Client: What is the starting design, and how does it sit on the target?

Consultant: It is a nanobody against a putative ArsR family transcriptional regulator from Mycobacteriales. Every structure and binding outcome here is computed by a predictive model, with none measured.

Client: The target sequence is MLHAAPTLDEQVDILKALADPVRLDLLRRIAAVDEMACTDLVDESHVSASTVSYHVKTLRTAGLVQVRKEGRNFHYTYRPETARALAAALNSLG

The starting nanobody, numbered sequentially rather than by an antibody scheme, is QVQLQESGGGLVQPGGSLRLSCAASGTILEYNLMGWYRQAPGKERELVASIWDEDFIDYAESVEGRFTISRDNVKNTLYLQMNSLKPEDTAMYYCRDEMTKSWGQGTQVTVSS

Which residues meet?

Consultant: The binder's W52 lies against the target's K57, R60, V67 and F74, while Y31, N32 and M99 meet the helix carrying A49, S50, S53 and Y54. The binder's D53 and D55 pair with the target's R60, and D58 with K69.

Client: In what direction, if any, does L33D move predicted binding?

Consultant: Upward. In CDR1, leucine rests against the target's K69, R72 and F74. Aspartate keeps the F74 contact and forms salt bridges with both basic residues, probably a better match for their charge. The binder's S50 also gains a hydrogen bond to K69. This variant becomes the reference, the design to beat.

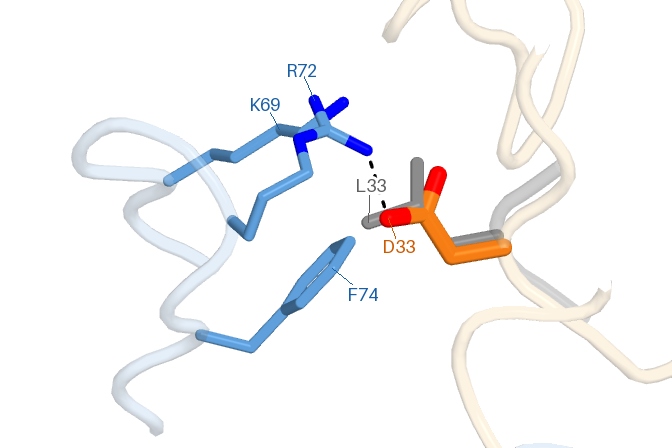
L33D beside the target's K69, R72 and F74, with the old side chain gray, the new one orange and target residues blue. In every panel, a dashed line is a polar contact in that particular model; some don't hold up in repeat predictions, and the text doesn't count them.

Client: Is the Y31K, W52Y variant predicted to bind more strongly or more weakly?

Consultant: Far more weakly, with no reliable placement. In CDR1, Y31 touches the target's Y54. In CDR2, W52 spans V56, K57, R60, V67 and F74 and hydrogen-bonds to S53. A smaller ring or added positive charge could be responsible.

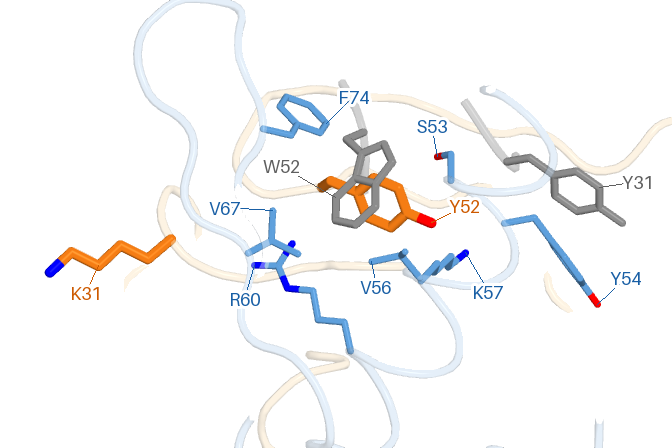
Y31K and W52Y with the target's S53, Y54, K57 and F74.

Client: How does E98P rank in predicted binding?

Consultant: Far below the reference. This CDR3 glutamate lies against the target's R72, and with proline the model finds no convincing complex. Proline removes the charge and constrains the backbone, and either may matter.

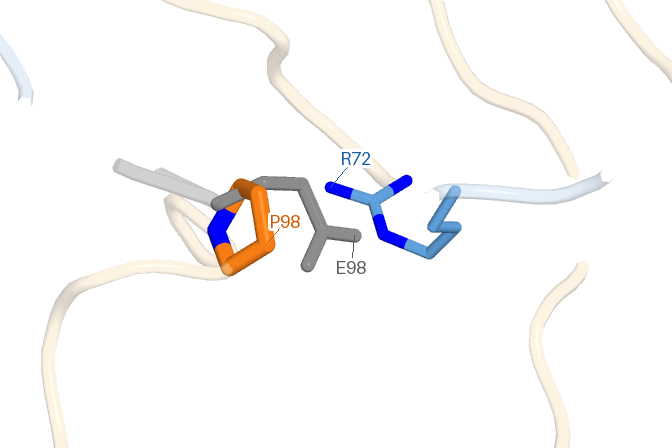
E98P near the target's R72.

Client: With D53N, is the modelled complex more or less stable?

Consultant: Much less stable, and its arrangement is uncertain. The CDR2 aspartate forms a salt bridge with the target's R60. Asparagine is similar in size but neutral, which suggests the charge is what counts.

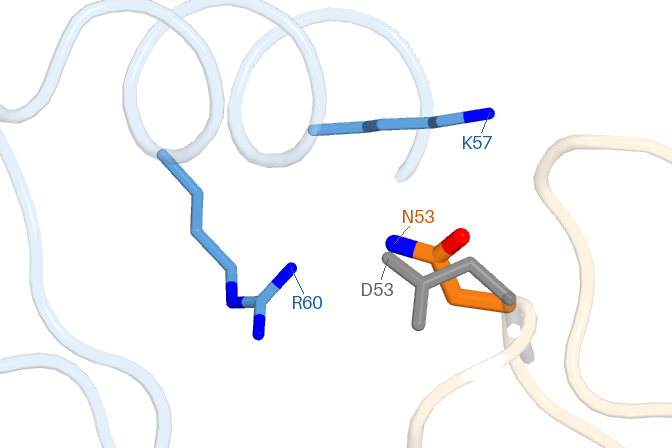
D53N near the target's K57 and R60.

Client: Is the W52D variant expected to bind more tightly?

Consultant: No, far less tightly, with no dependable docking. Although the target's K57 and R60 are positive, aspartate presumably cannot replace the broad ring covering V56, V67 and F74.

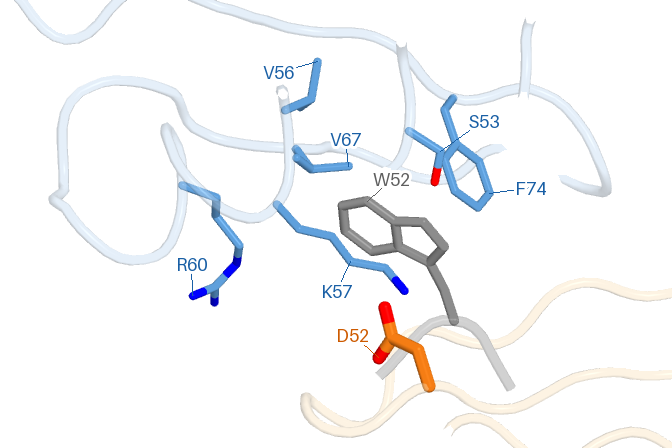
W52D among the target's V56, K57, R60, V67 and F74.

Client: Say we combine W52M and F56L. Predicted gain, loss or no real change?

Consultant: A large loss, again without a trustworthy complex. F56 adjoins W52 in CDR2 and lies on the target's R60, V67 and K69. Both replacements are hydrophobic, so aromatic size or shape may matter, though their effects cannot be separated.

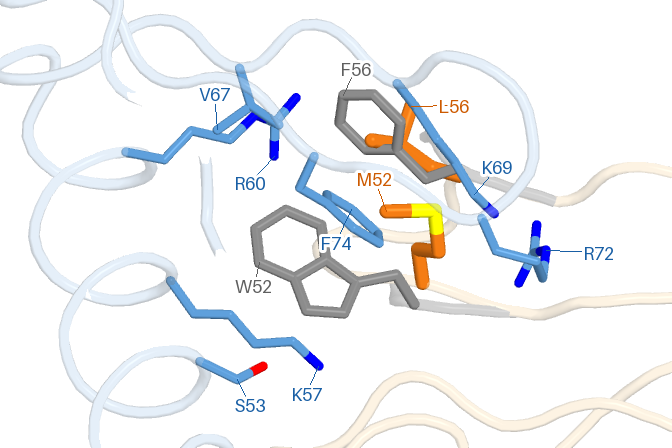
W52M and F56L laid onto the earlier pose, near the target's R60, V67, K69 and F74.

Client: Which way does E30R shift predicted binding?

Consultant: Downward. This CDR1 position hydrogen-bonds to the target's K57 through its backbone either way, so the contacts do not explain it. Reversing the charge near a positive surface is a plausible cause.

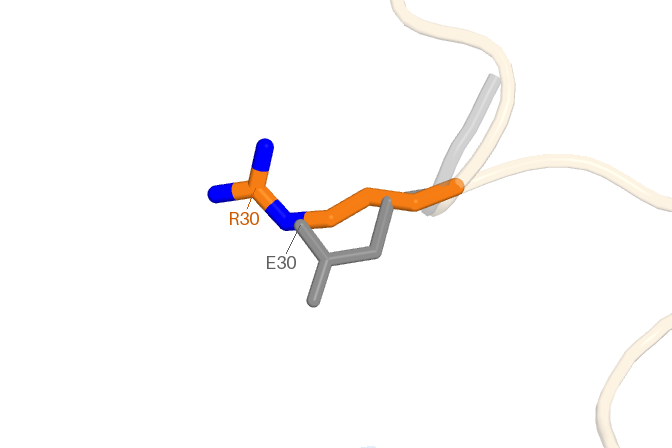
E30R, with no target residue close enough to be drawn.

Client: Does D33P make a stronger or weaker binder in the model?

Consultant: Much weaker, and no clear binding mode emerges. Proline cannot make aspartate's salt bridges to the target's K69 and R72. Leucine docks without them, however, so proline probably also distorts CDR1.

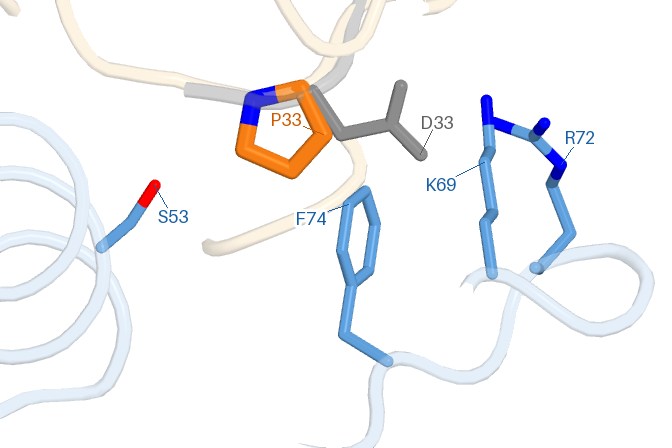
D33P laid onto the earlier pose, near the target's K69, R72 and F74.

Client: Where do the predictions place Y31Q?

Consultant: Below the reference. Glutamine keeps both the backbone hydrogen bond to the target's S53 and the contact with Y54. A flexible polar chain may simply fit Y54 less well than a ring does.

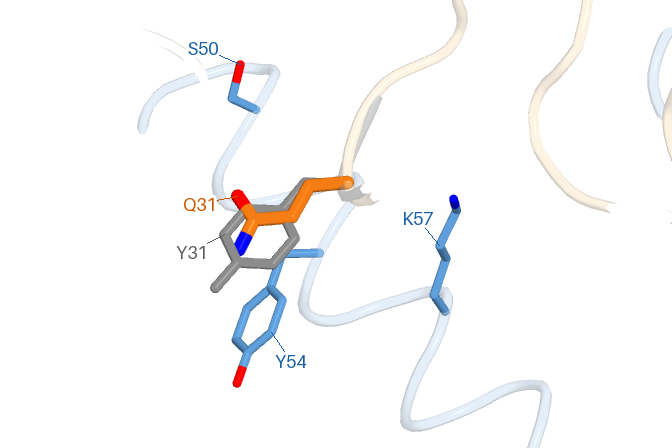
Y31Q near the target's S50, Y54 and K57.

Client: Would Y31W make the computed complex more or less stable?

Consultant: More stable. Tryptophan preserves tyrosine's contacts with the target's S53 and Y54 and also reaches its S50. The larger ring seems to cover more of the helix. This variant, which retains D33, is the new reference.

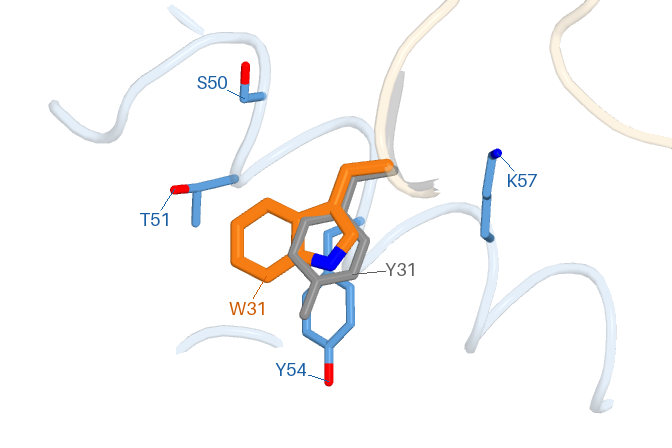
Y31W near the target's S50, T51, Y54 and K57.

Client: Does W31V tighten predicted binding?

Consultant: No, it loosens it greatly. Valine still meets the target's S53 and Y54, but neither it nor the binder's N32 packs against the target's S50. A short side chain apparently leaves that end of the helix poorly covered.

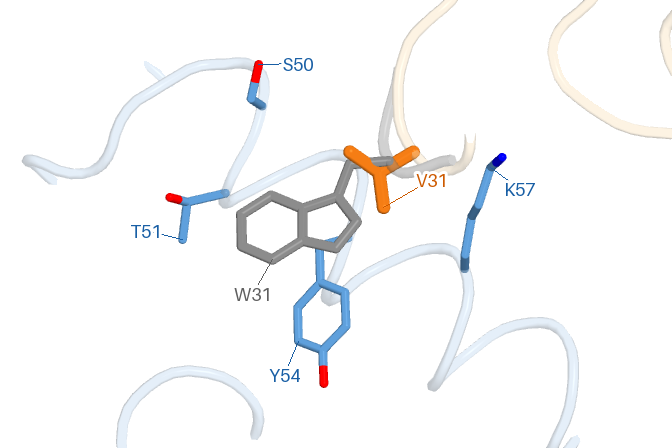
W31V near the target's S50, T51, Y54 and K57.

Client: Is F56L with E98T a computed gain or loss?

Consultant: A large loss. Leucine keeps the target's K69 but loses phenylalanine's contacts with R60 and V67. Threonine still touches R72, without the salt bridge glutamate makes in the reference. Either change could account for the drop.

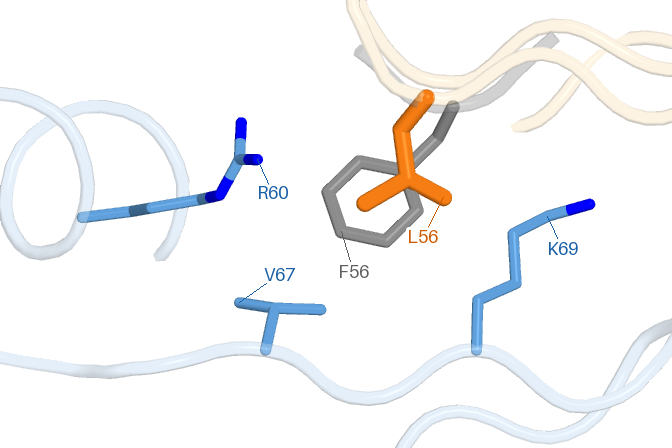
F56L beside the target's R60, V67 and K69.

Client: Where do W31F and D33L together move predicted binding?

Consultant: Sharply downward. Phenylalanine keeps the target's S53 and Y54, but positions 31 and 32 both stop packing on its S50. Leucine touches K69, R72 and F74 but gives up the K69 salt bridge. Both reversals of earlier gains plausibly contribute.

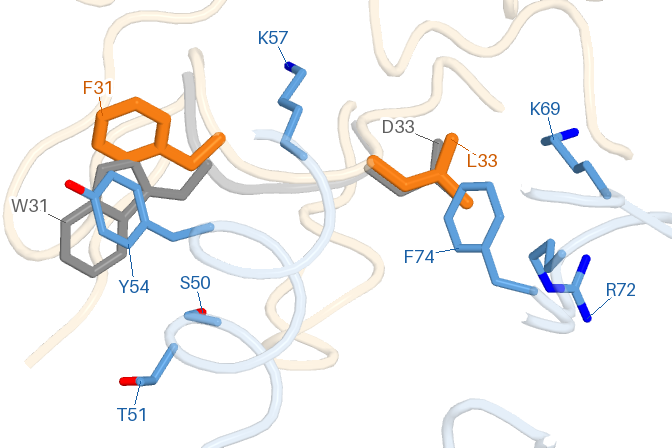
W31F and D33L with the target's S50, Y54, K69, R72 and F74.

Client: Is the L29I, D58E variant predicted to be stronger or weaker?

Consultant: Stronger, and it becomes the reference. Position 29 in CDR1 has no consistent target contact either way, and position 58 in CDR2 keeps its salt bridge to the target's K69. Glutamate's reach or a subtle loop adjustment might help, but the contacts credit neither mutation.

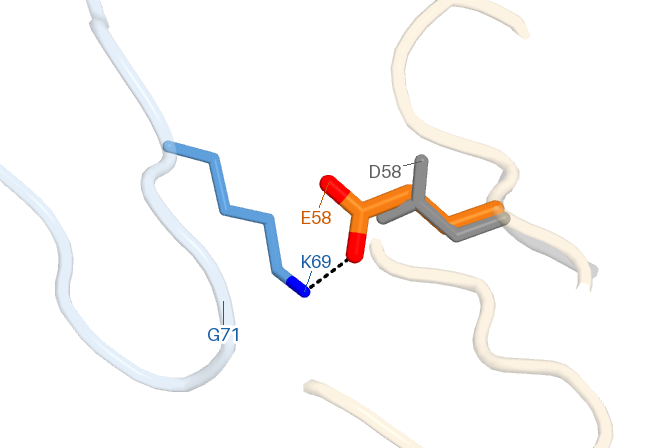
D58E near the target's K69 and G71.

Client: How does the model rank the binder's S50E for binding?

Consultant: Below the reference. This CDR2 position trades a hydrogen bond to the target's K69 for a salt bridge, and the binder's Y37 gains a hydrogen bond to R72. However, D33 loses its bridge to K69, and D55 its packing on R60. The added acid seems to compete with an existing partner.

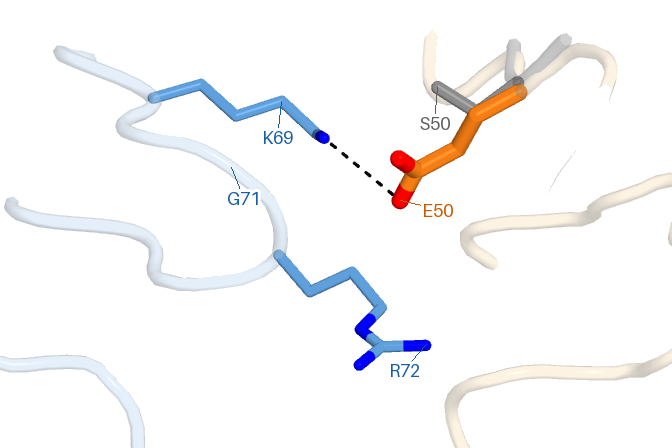
The binder's S50E near the target's K69, G71 and R72.

Client: What does N32D do to the modelled stability of the complex?

Consultant: It lowers it greatly. This CDR1 asparagine nestles against the target's S50 and hydrogen-bonds to it. Aspartate instead pairs with R60, well along the helix, suggesting that the binder shifts to a poorer position.

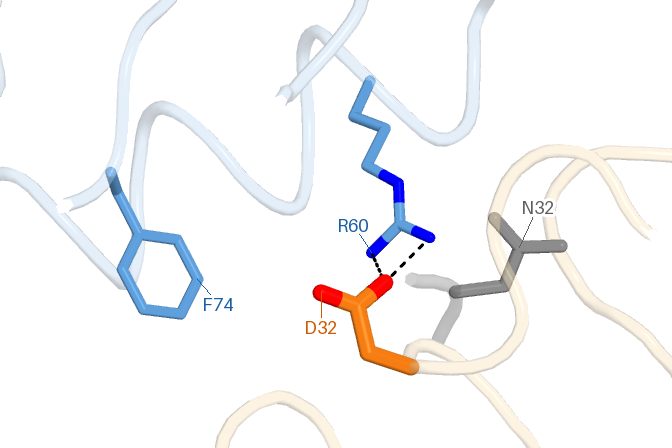
N32D near the target's R60 and F74, with the old binder laid onto the new pose.

Client: Is the M99V variant expected to hold the target more tightly?

Consultant: No, far less tightly. In CDR3, methionine touches the target's A49, S50, S53 and F74, while valine reaches only the first two. The binder's W52 also loses V56, although E58 adds packing on K69. Methionine's length probably fills space that valine cannot.

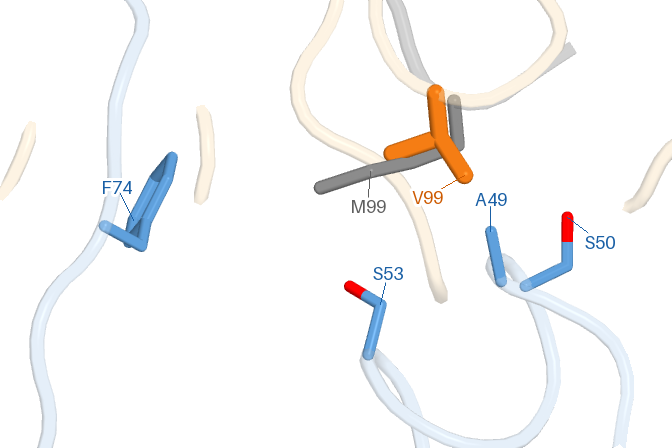
M99V with the target's A49, S50, S53 and F74.

Client: Say we introduce N32K. Predicted gain or loss?

Consultant: A large loss, with no credible placement. Lysine replaces asparagine's close fit to the target's S50 with a long, positive chain. Since aspartate also fares badly, the position appears to suit a compact, neutral, polar residue.

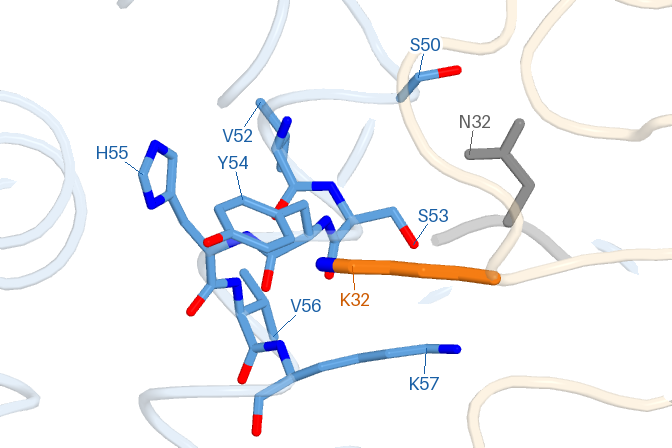
N32K laid onto the earlier pose, near the target's S50, S53 and Y54.

Client: In what direction does W31D take predicted binding?

Consultant: Steeply downward. Aspartate retains the target's S53 and Y54 but loses its S50. The binder's D55 stops packing on R60, while E58 gains packing on K69. As with valine, the missing ring surface is the likely cost.

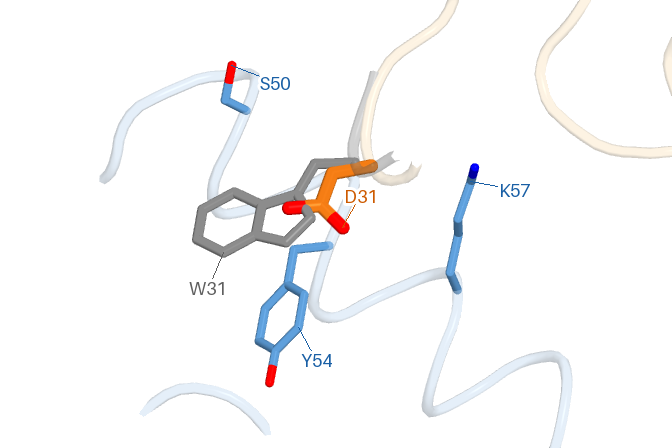
W31D near the target's S50, Y54 and K57.

Client: Which design comes out best overall?

Consultant: The one carrying L29I, Y31W, L33D and D58E. It is predicted to bind far better than the start, with a confidently modelled interface. Its sequence is QVQLQESGGGLVQPGGSLRLSCAASGTIIEWNDMGWYRQAPGKERELVASIWDEDFIEYAESVEGRFTISRDNVKNTLYLQMNSLKPEDTAMYYCRDEMTKSWGQGTQVTVSS

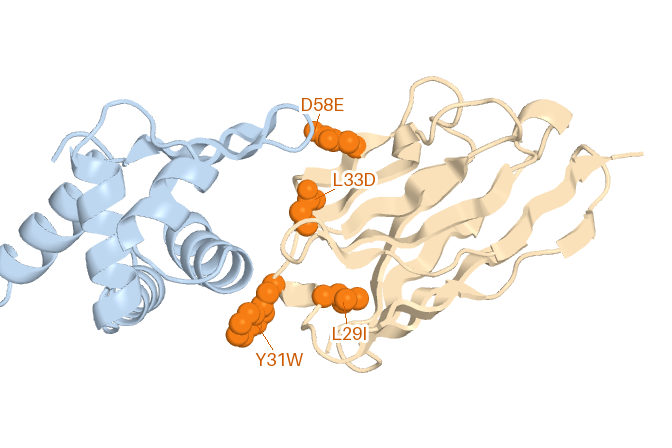
The final complex, with the target pale blue, the binder pale orange and side chains that differ from the start as orange spheres.

Client: So what does this target want from a binder?

Consultant: The predictions favor large side chains over its helix and neighboring strands. The binder's W31 covers the target's S50 and Y54, W52 spans V56, V67 and F74, and M99 reaches from A49 to F74. F56 also appears useful, though it is never changed alone. A neutral N32 suits the target's S50.

Around that core, they favor acids facing the target's basic residues: D33 and E58 at K69, D53 and D55 at R60, and E98 at R72. They disfavor shrinking the core side chains, proline at 33 or 98, either charge at 32, arginine at 30 and neutralizing D53. More negative charge is not always better, since an extra acid at the binder's position 50 appears to displace an existing salt bridge.